The binder covered a mostly helical, largely hydrophobic surface of large ribosomal subunit protein uL10 from a Myxococcales bacterium, extending onto neighbouring loops and strands that carried charged side chains. It was a minibinder of 81 residues that met this surface with two helices. All structures here were modelled, and their effects on binding were predicted from those models rather than measured.

Target sequence: MDRAAKVGQVQELRDLLQGKESVVLTDYRGMSVQDMFNLRRACDKMNVGYRIVKNTLAKLAIVGTDYEVLAASLEGPVGWVYSADPVAPAKVLTDFIKECKHLEIKLGCLNGKVLEAADVEALSKLPSMDELRSQFLSVLSAPATKFVGVLAATPRDLVGVLAARQEALA

Starting binder: SPMLERIIGRIQRDLAELREMRRITEELLARDERKKRKSKETKENIRKYKTLIARLELLINFLEGRLRDKQEELAEERRRQ

Structure prediction before any mutation:
Amino acid sequence: MDRAAKVGQVQELRDLLQGKESVVLTDYRGMSVQDMFNLRRACDKMNVGYRIVKNTLAKLAIVGTDYEVLAASLEGPVGWVYSADPVAPAKVLTDFIKECKHLEIKLGCLNGKVLEAADVEALSKLPSMDELRSQFLSVLSAPATKFVGVLAATPRDLVGVLAARQEALA
Amino acid sequence: SPMLERIIGRIQRDLAELREMRRITEELLARDERKKRKSKETKENIRKYKTLIARLELLINFLEGRLRDKQEELAEERRRQ
Repeated sequence: MDRAAKVGQVQELRDLLQGKESVVLTDYRGMSVQDMFNLRRACDKMNVGYRIVKNTLAKLAIVGTDYEVLAASLEGPVGWVYSADPVAPAKVLTDFIKECKHLEIKLGCLNGKVLEAADVEALSKLPSMDELRSQFLSVLSAPATKFVGVLAATPRDLVGVLAARQEALA
Repeated sequence: SPMLERIIGRIQRDLAELREMRRITEELLARDERKKRKSKETKENIRKYKTLIARLELLINFLEGRLRDKQEELAEERRRQ
């Protein structure tokens, strides 16, 4: 690889990491081609970036960034998992490891703070905004949801009961 | 930086929404806990409210920590100017 191509790859990684809130480093040793394809697909589904970068180039790319603390962990086969979402890389990787025992979490970084593998797992357990919104709407509508299910089972009898209730509320 | 200010603003908006959801769910919980007789459905709703409050608090605490870190970063950035 010539000098111009190396400079291009370093700059590409720096650009990719700009605006990202979290990064998780993985050891993909032992993963099959199919496993790697499945990992990339899982990442794409969650809008999470996945990249394998030569470690010497990655070390250059993170100088002067919040990710500089990761430099000591850039040894051996390293895959970069990154997102603007602070939790998404942790969730994707923790879920994927259930299906593939070869993938190992090396280290994570959030706001310049190093996360060990256990910390990444704990981070994966945080609810997302969308999960909480859905759960909140569910608790507001739980009685109505059960009422609608009863209507589907015996619609005519229940419609009569609802009409009587509406008349009583006057 | 404009990027940092946008991140802080997003966190603040998310915290406001989460705190409002917590406030409303706490009111629903208090209403049902005050009932002298609790049906099976009321007891189930109390469990659901408590579960949701605990999950809301997990994300609130996390985002409060992130907000403090980002605000400190912005303040340090401004001191260099």

The starting binder served as the first baseline, and a step's changes were kept only if they improved on the baseline.

The first step combined Leu28Met in helix 1 with Thr51Lys in helix 2, where the old residues grazed target Leu140 and Gln135, respectively. The predicted effect was neutral. Methionine settled more fully against Leu140, while lysine stayed at the fringe.

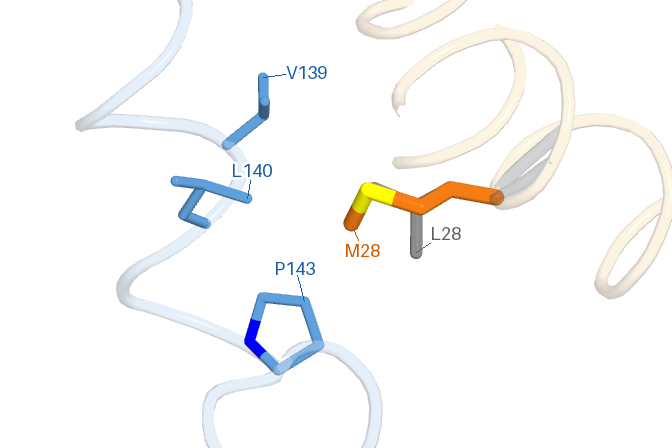
Leu28Met near target Val139, Leu140 and Pro143, with the old side chain gray, the new one orange and target residues blue. Throughout, dashed lines are the polar contacts of just the one model drawn; the discussion ignores those that don't recur across predictions.

Next came Asn45Arg and Phe62Asp in helix 2. Asn45 brushed target Ala142, and Phe62 lay among target Pro86, Val87, Leu110, Leu123 and Leu126. The variant scored level with the baseline. Arg45 approached the like-charged target Lys146, and Asp62 retained only Leu126. New helix 1 contacts may have offset the lost aromatic packing.

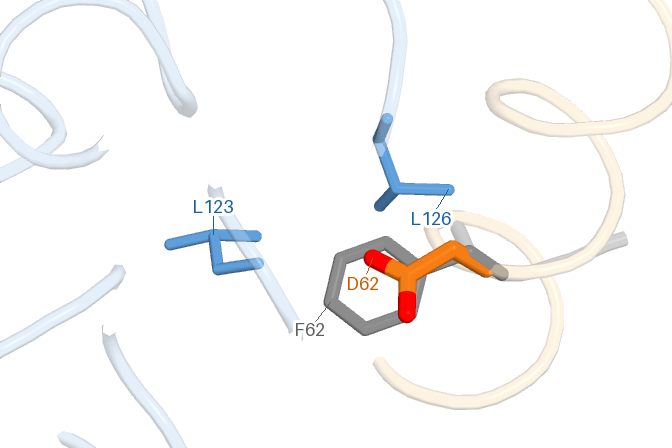
Phe62Asp beside target Leu123 and Leu126.

Tyr49Phe and Asp69Val altered helix 2 residues that rested on target Val139 and formed a salt bridge with target Lys113, respectively. In silico, performance was unchanged. Phenylalanine kept the Val139 contact and valine met target Asn111, suggesting that both the hydroxyl and the bridge were dispensable.

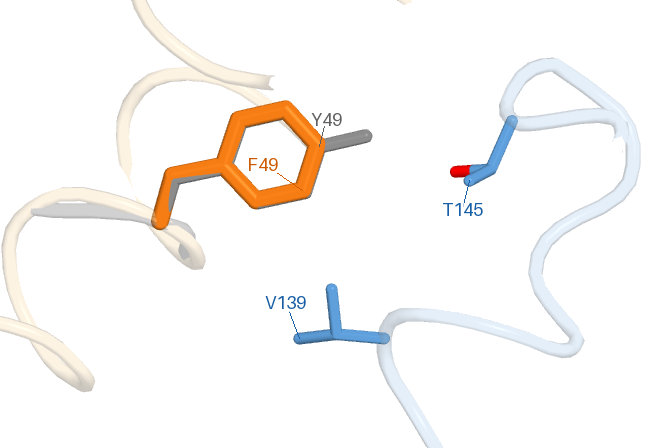
Tyr49Phe with target Val139 and Thr145.

Ile7, in helix 1, skimmed target Glu21, while Leu52, in helix 2, sat against target Gln135, Phe136 and Val139. With Ile7Asn and Leu52Tyr, the design scored about the same. Asparagine remained marginal. Tyrosine kept leucine's partners and hydrogen-bonded to the backbone of target Leu132, so the site apparently had room for a ring.

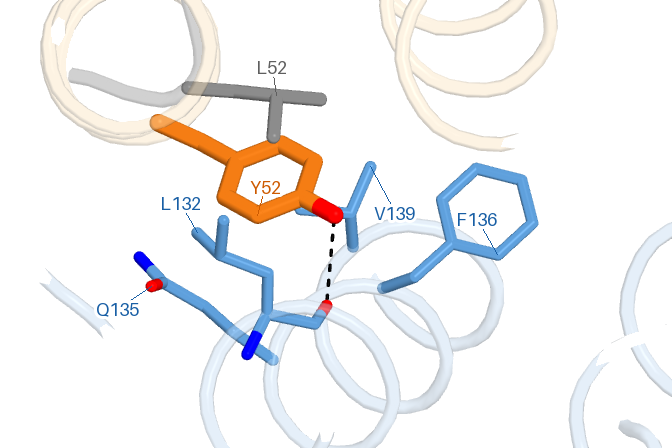
Leu52Tyr among target Leu132, Gln135, Phe136 and Val139.

Tyr49His was paired with Leu59Gln, which replaced a helix 2 leucine lying on target Met129 and Leu132. The prediction hardly moved. Histidine loosened the Val139 contact and glutamine kept only Leu132, yet this thinner packing seemed tolerable.

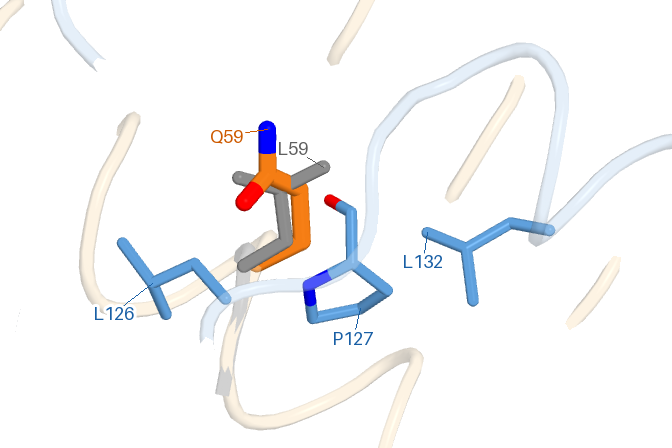
Leu59Gln near target Leu126, Pro127 and Leu132.

The following step tried Thr51Glu, at the fringe near target Gln135, and Asp69Glu, at the bridge to target Lys113. This design outperformed the baseline in silico by a wide margin and replaced it. Glu51 still only grazed Gln135, and Glu69 kept the bridge. Elsewhere, binder Met3 gained target Thr65 and Asp66, and binder Ile7 gained Asp66, while binder Arg66 left target Glu21 and Pro86. The longer acid may have let the binder reseat, but neither change was tested alone.

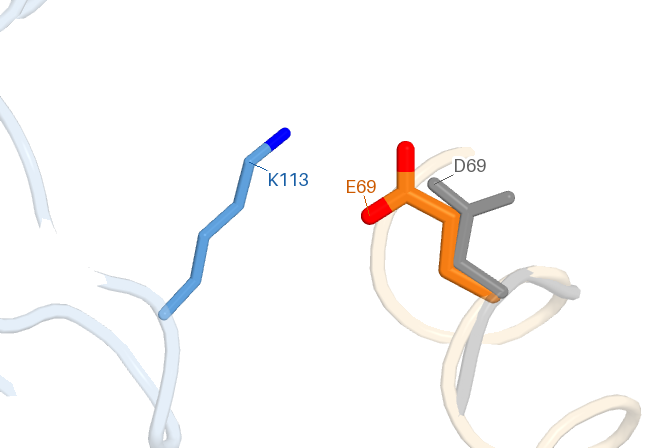
Asp69Glu with target Lys113.

Met3His altered that newly seated start of helix 1, and Leu63Val shortened a helix 2 residue resting on target Pro86. The predicted effect was negative. Histidine hydrogen-bonded to target Asp66 but lost Thr65, valine had no lasting contact, and binder Ile7 and Ile11 left target Asp66 and Asn111. A polar bond probably could not repay so much lost packing.

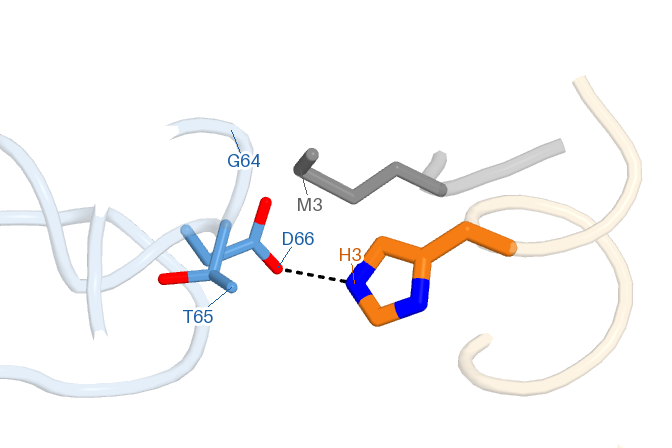
Met3His beside target Gly64, Thr65 and Asp66.

Glu20Asp shortened a helix 1 residue lying against target Pro155 and Leu158, while Tyr49Trp enlarged the ring on target Val139. The pair scored on a par with the baseline. Aspartate fell out of reach, and binder Glu69 lost its bridge. Tryptophan added target Thr145, though binder Leu52 lost Val139, so gains and losses may have cancelled.

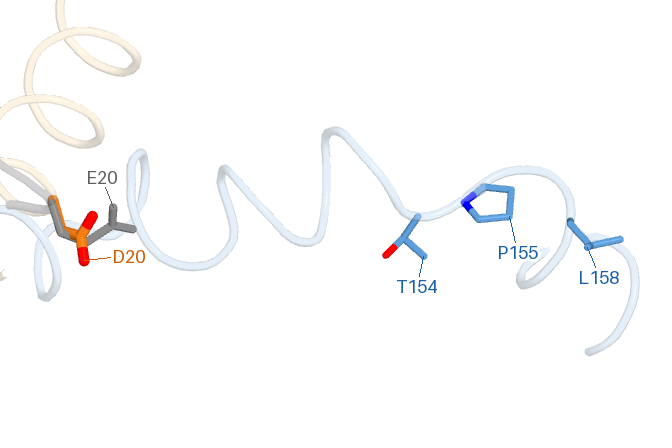
Glu20Asp near target Thr154, Pro155 and Leu158.

Ile11Val and Leu56Val trimmed a residue in each helix, the former touching target Asn111 and the latter target Leu132. The design scored far below the baseline. Val56 still reached Leu132, but Val11 lost its hold, and binder Met3 and Ile7 came away from the target's Thr65–Asp66 loop. The shorter side chains probably supported this pose less well, though either could have been responsible.

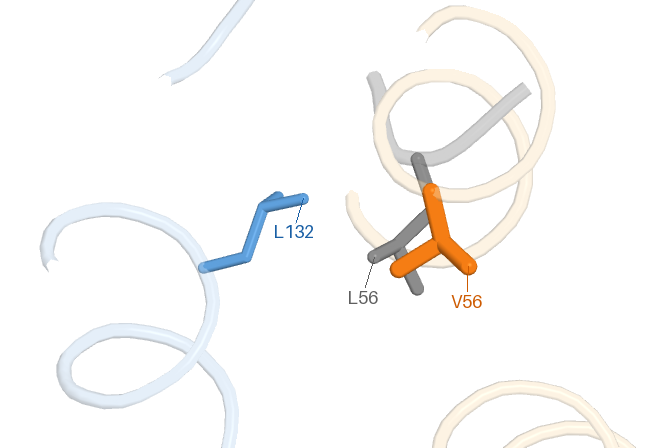
Leu56Val against target Leu132.

Then came Arg10Asn and Lys48Gly. Arg10, in helix 1, touched target Gly19 and Glu21 and bridged to target Asp66; Lys48, in helix 2, skimmed target Val139. The predicted effect was positive, and this became the baseline. Asn10 stayed against Glu21, Gly48 remained peripheral, and binder Arg6 took over the bridge to Asp66. Shedding long, flexible side chains may have eased the fit, but their separate contributions were unresolved.

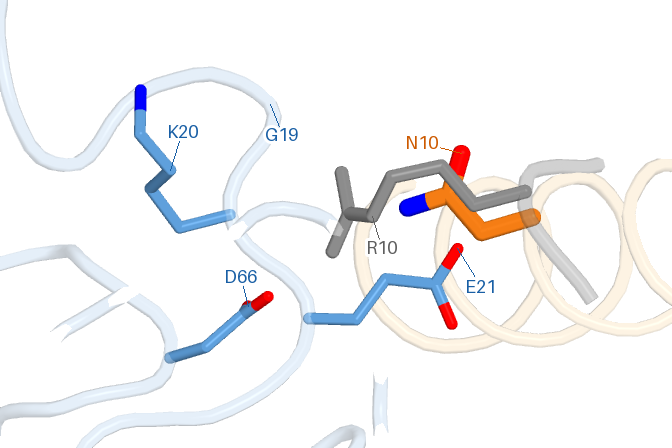
Arg10Asn among target Gly19, Lys20, Glu21 and Asp66.

Glu17, in helix 1, rested on target Met129 and formed a salt bridge with target Arg133, while binder Glu51 grazed Gln135. Glu17Lys with Glu51Phe underperformed in silico. Lysine kept Met129 but lost the bridge, and phenylalanine found no new partner. Placing a positive charge near Arg133 was a plausible cause.

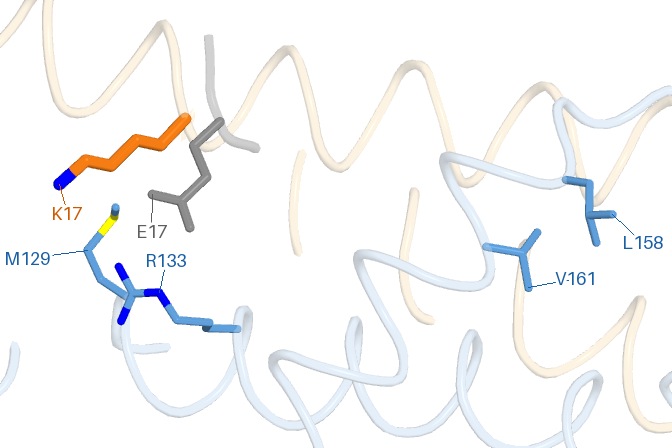
Glu17Lys with target Met129, Arg133, Leu158 and Val161.

Arg31Glu, at a helix 1 position without a lasting target contact, accompanied a return to Tyr49His over target Val139. The predicted effect was negligible. Glu31 bridged to target Lys146, while histidine again loosened its contact. An exposed salt bridge often yields little because water competes for both charges.

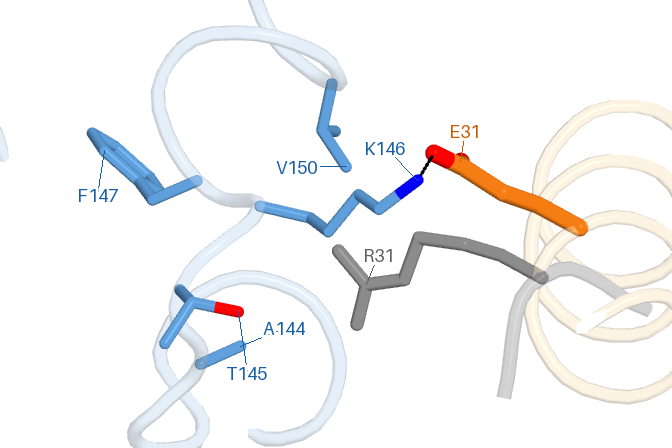
Arg31Glu near target Thr145, Lys146 and Phe147.

Leu28Met was revisited, with Leu28 now lying on target Val150, alongside Arg66Ile in helix 2. Binder Arg66 hydrogen-bonded to the backbone of target Leu110 and Asn111 and lay against the like-charged Lys113. The variant matched the baseline in silico. Methionine shifted to target Leu140 and Pro143, and isoleucine nestled against Leu110. Packing and relief from repulsion may have compensated for the lost hydrogen bonds.

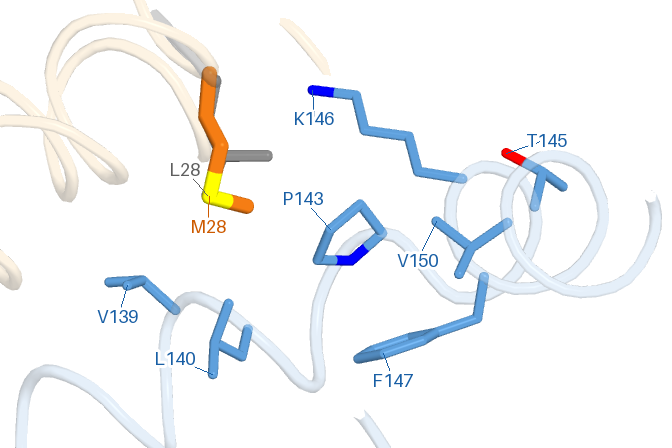
Leu28Met near target Leu140, Pro143 and Val150.

Glu41Arg and Asn45Ser lay in helix 2, where Glu41 had no steady partner and Asn45 brushed target Ala142. The design scored much like the baseline. Arginine just reached target Pro143 and serine lost contact, consistent with both positions being peripheral.

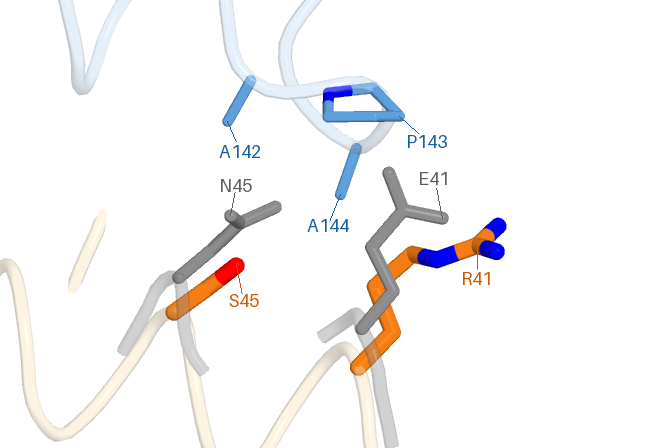
Glu41Arg and Asn45Ser near target Ala142, Pro143 and Ala144.

Arg23Val replaced a helix 1 residue skimming target Ala153 and Pro155, and Tyr49Met removed the ring over target Val139. Again the predicted effect was neutral. Valine lost contact, while methionine still covered Val139, which apparently needed no aromatic partner.

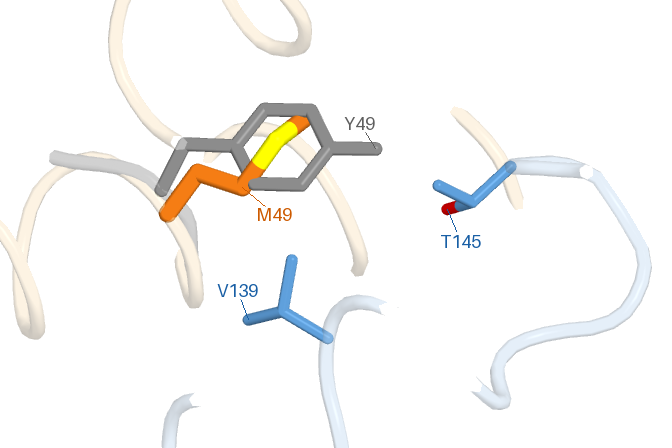
Tyr49Met with target Val139 and Thr145.

Glu17Leu removed the acid facing target Met129 and Arg133, and Arg66Lys replaced the arginine bonded to the target backbone. The predicted effect was strongly negative. Leucine made only glancing contact, and lysine lost the hydrogen bonds while remaining near target Lys113. The missing Arg133 bridge probably mattered, as with Glu17Lys. Lys66 may have added to the cost by keeping the repulsion without isoleucine's packing.

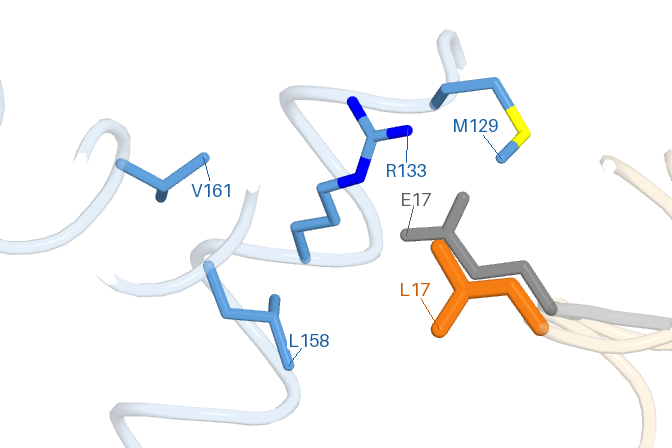
Glu17Leu with target Met129, Arg133, Leu158 and Val161.

Asp14Glu lengthened a helix 1 acid that touched target Met129 and sat near the like-charged target Glu21, while Leu56Glu replaced the leucine on target Leu132. This design underperformed heavily in silico. Glu14 lost Met129 but stayed near Glu21, and binder Arg6 lost its bridge. Glu56 still met Leu132, where burying a charge was probably costly. Together with Leu56Val, this suggested that the site preferred a full-length hydrophobic residue, although neither change was isolated.

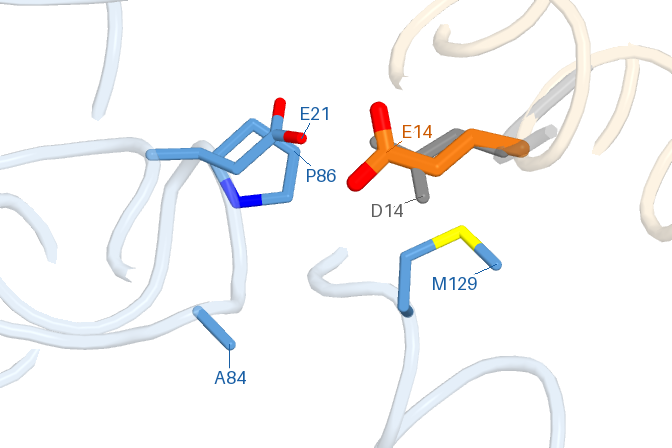
Asp14Glu among target Glu21, Ala84, Pro86 and Met129.

The best design carried Arg10Asn, Lys48Gly, Thr51Glu and Asp69Glu. It scored far above the starting binder, and its interface was predicted with confidence.

Final binder: SPMLERIIGNIQRDLAELREMRRITEELLARDERKKRKSKETKENIRGYKELIARLELLINFLEGRLREKQEELAEERRRQ

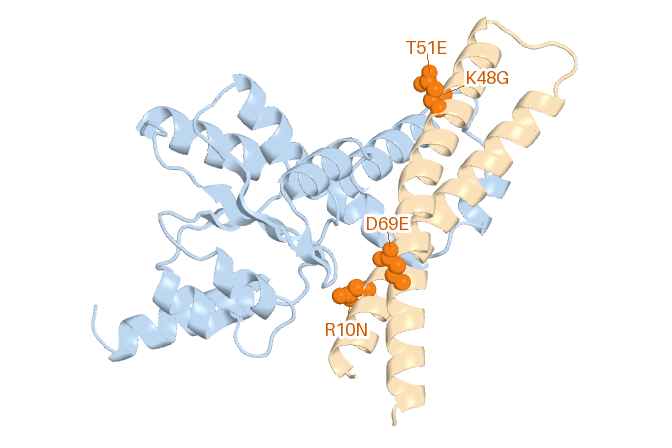
The final complex, with the target pale blue, the binder pale orange and side chains differing from the start as orange spheres.

The predictions favored a hydrophobic core in which binder Leu18, Met21, Ile24, Leu52, Leu56 and Leu59 covered target Met129, Leu132, Phe136 and Val139, with binder Arg55 meeting target Glu131 and Gln135. They also favored binder Met3, Ile7 and Ile11 seated against target Asp66 and Asn111, and an acid at binder position 17 facing target Arg133. Glutamates at 51 and 69 were favored as a pair, as were the smaller residues at 10 and 48. Binder position 49 accepted varied side chains, 62 tolerated losing its ring, and added contacts at 28 and 31 brought no evident gain. On the evidence of paired changes, the things to avoid were shortening 11, 56 or 63, placing histidine at 3, charging 56, lengthening the acid at 14, removing the acid at 17, and using lysine at 66.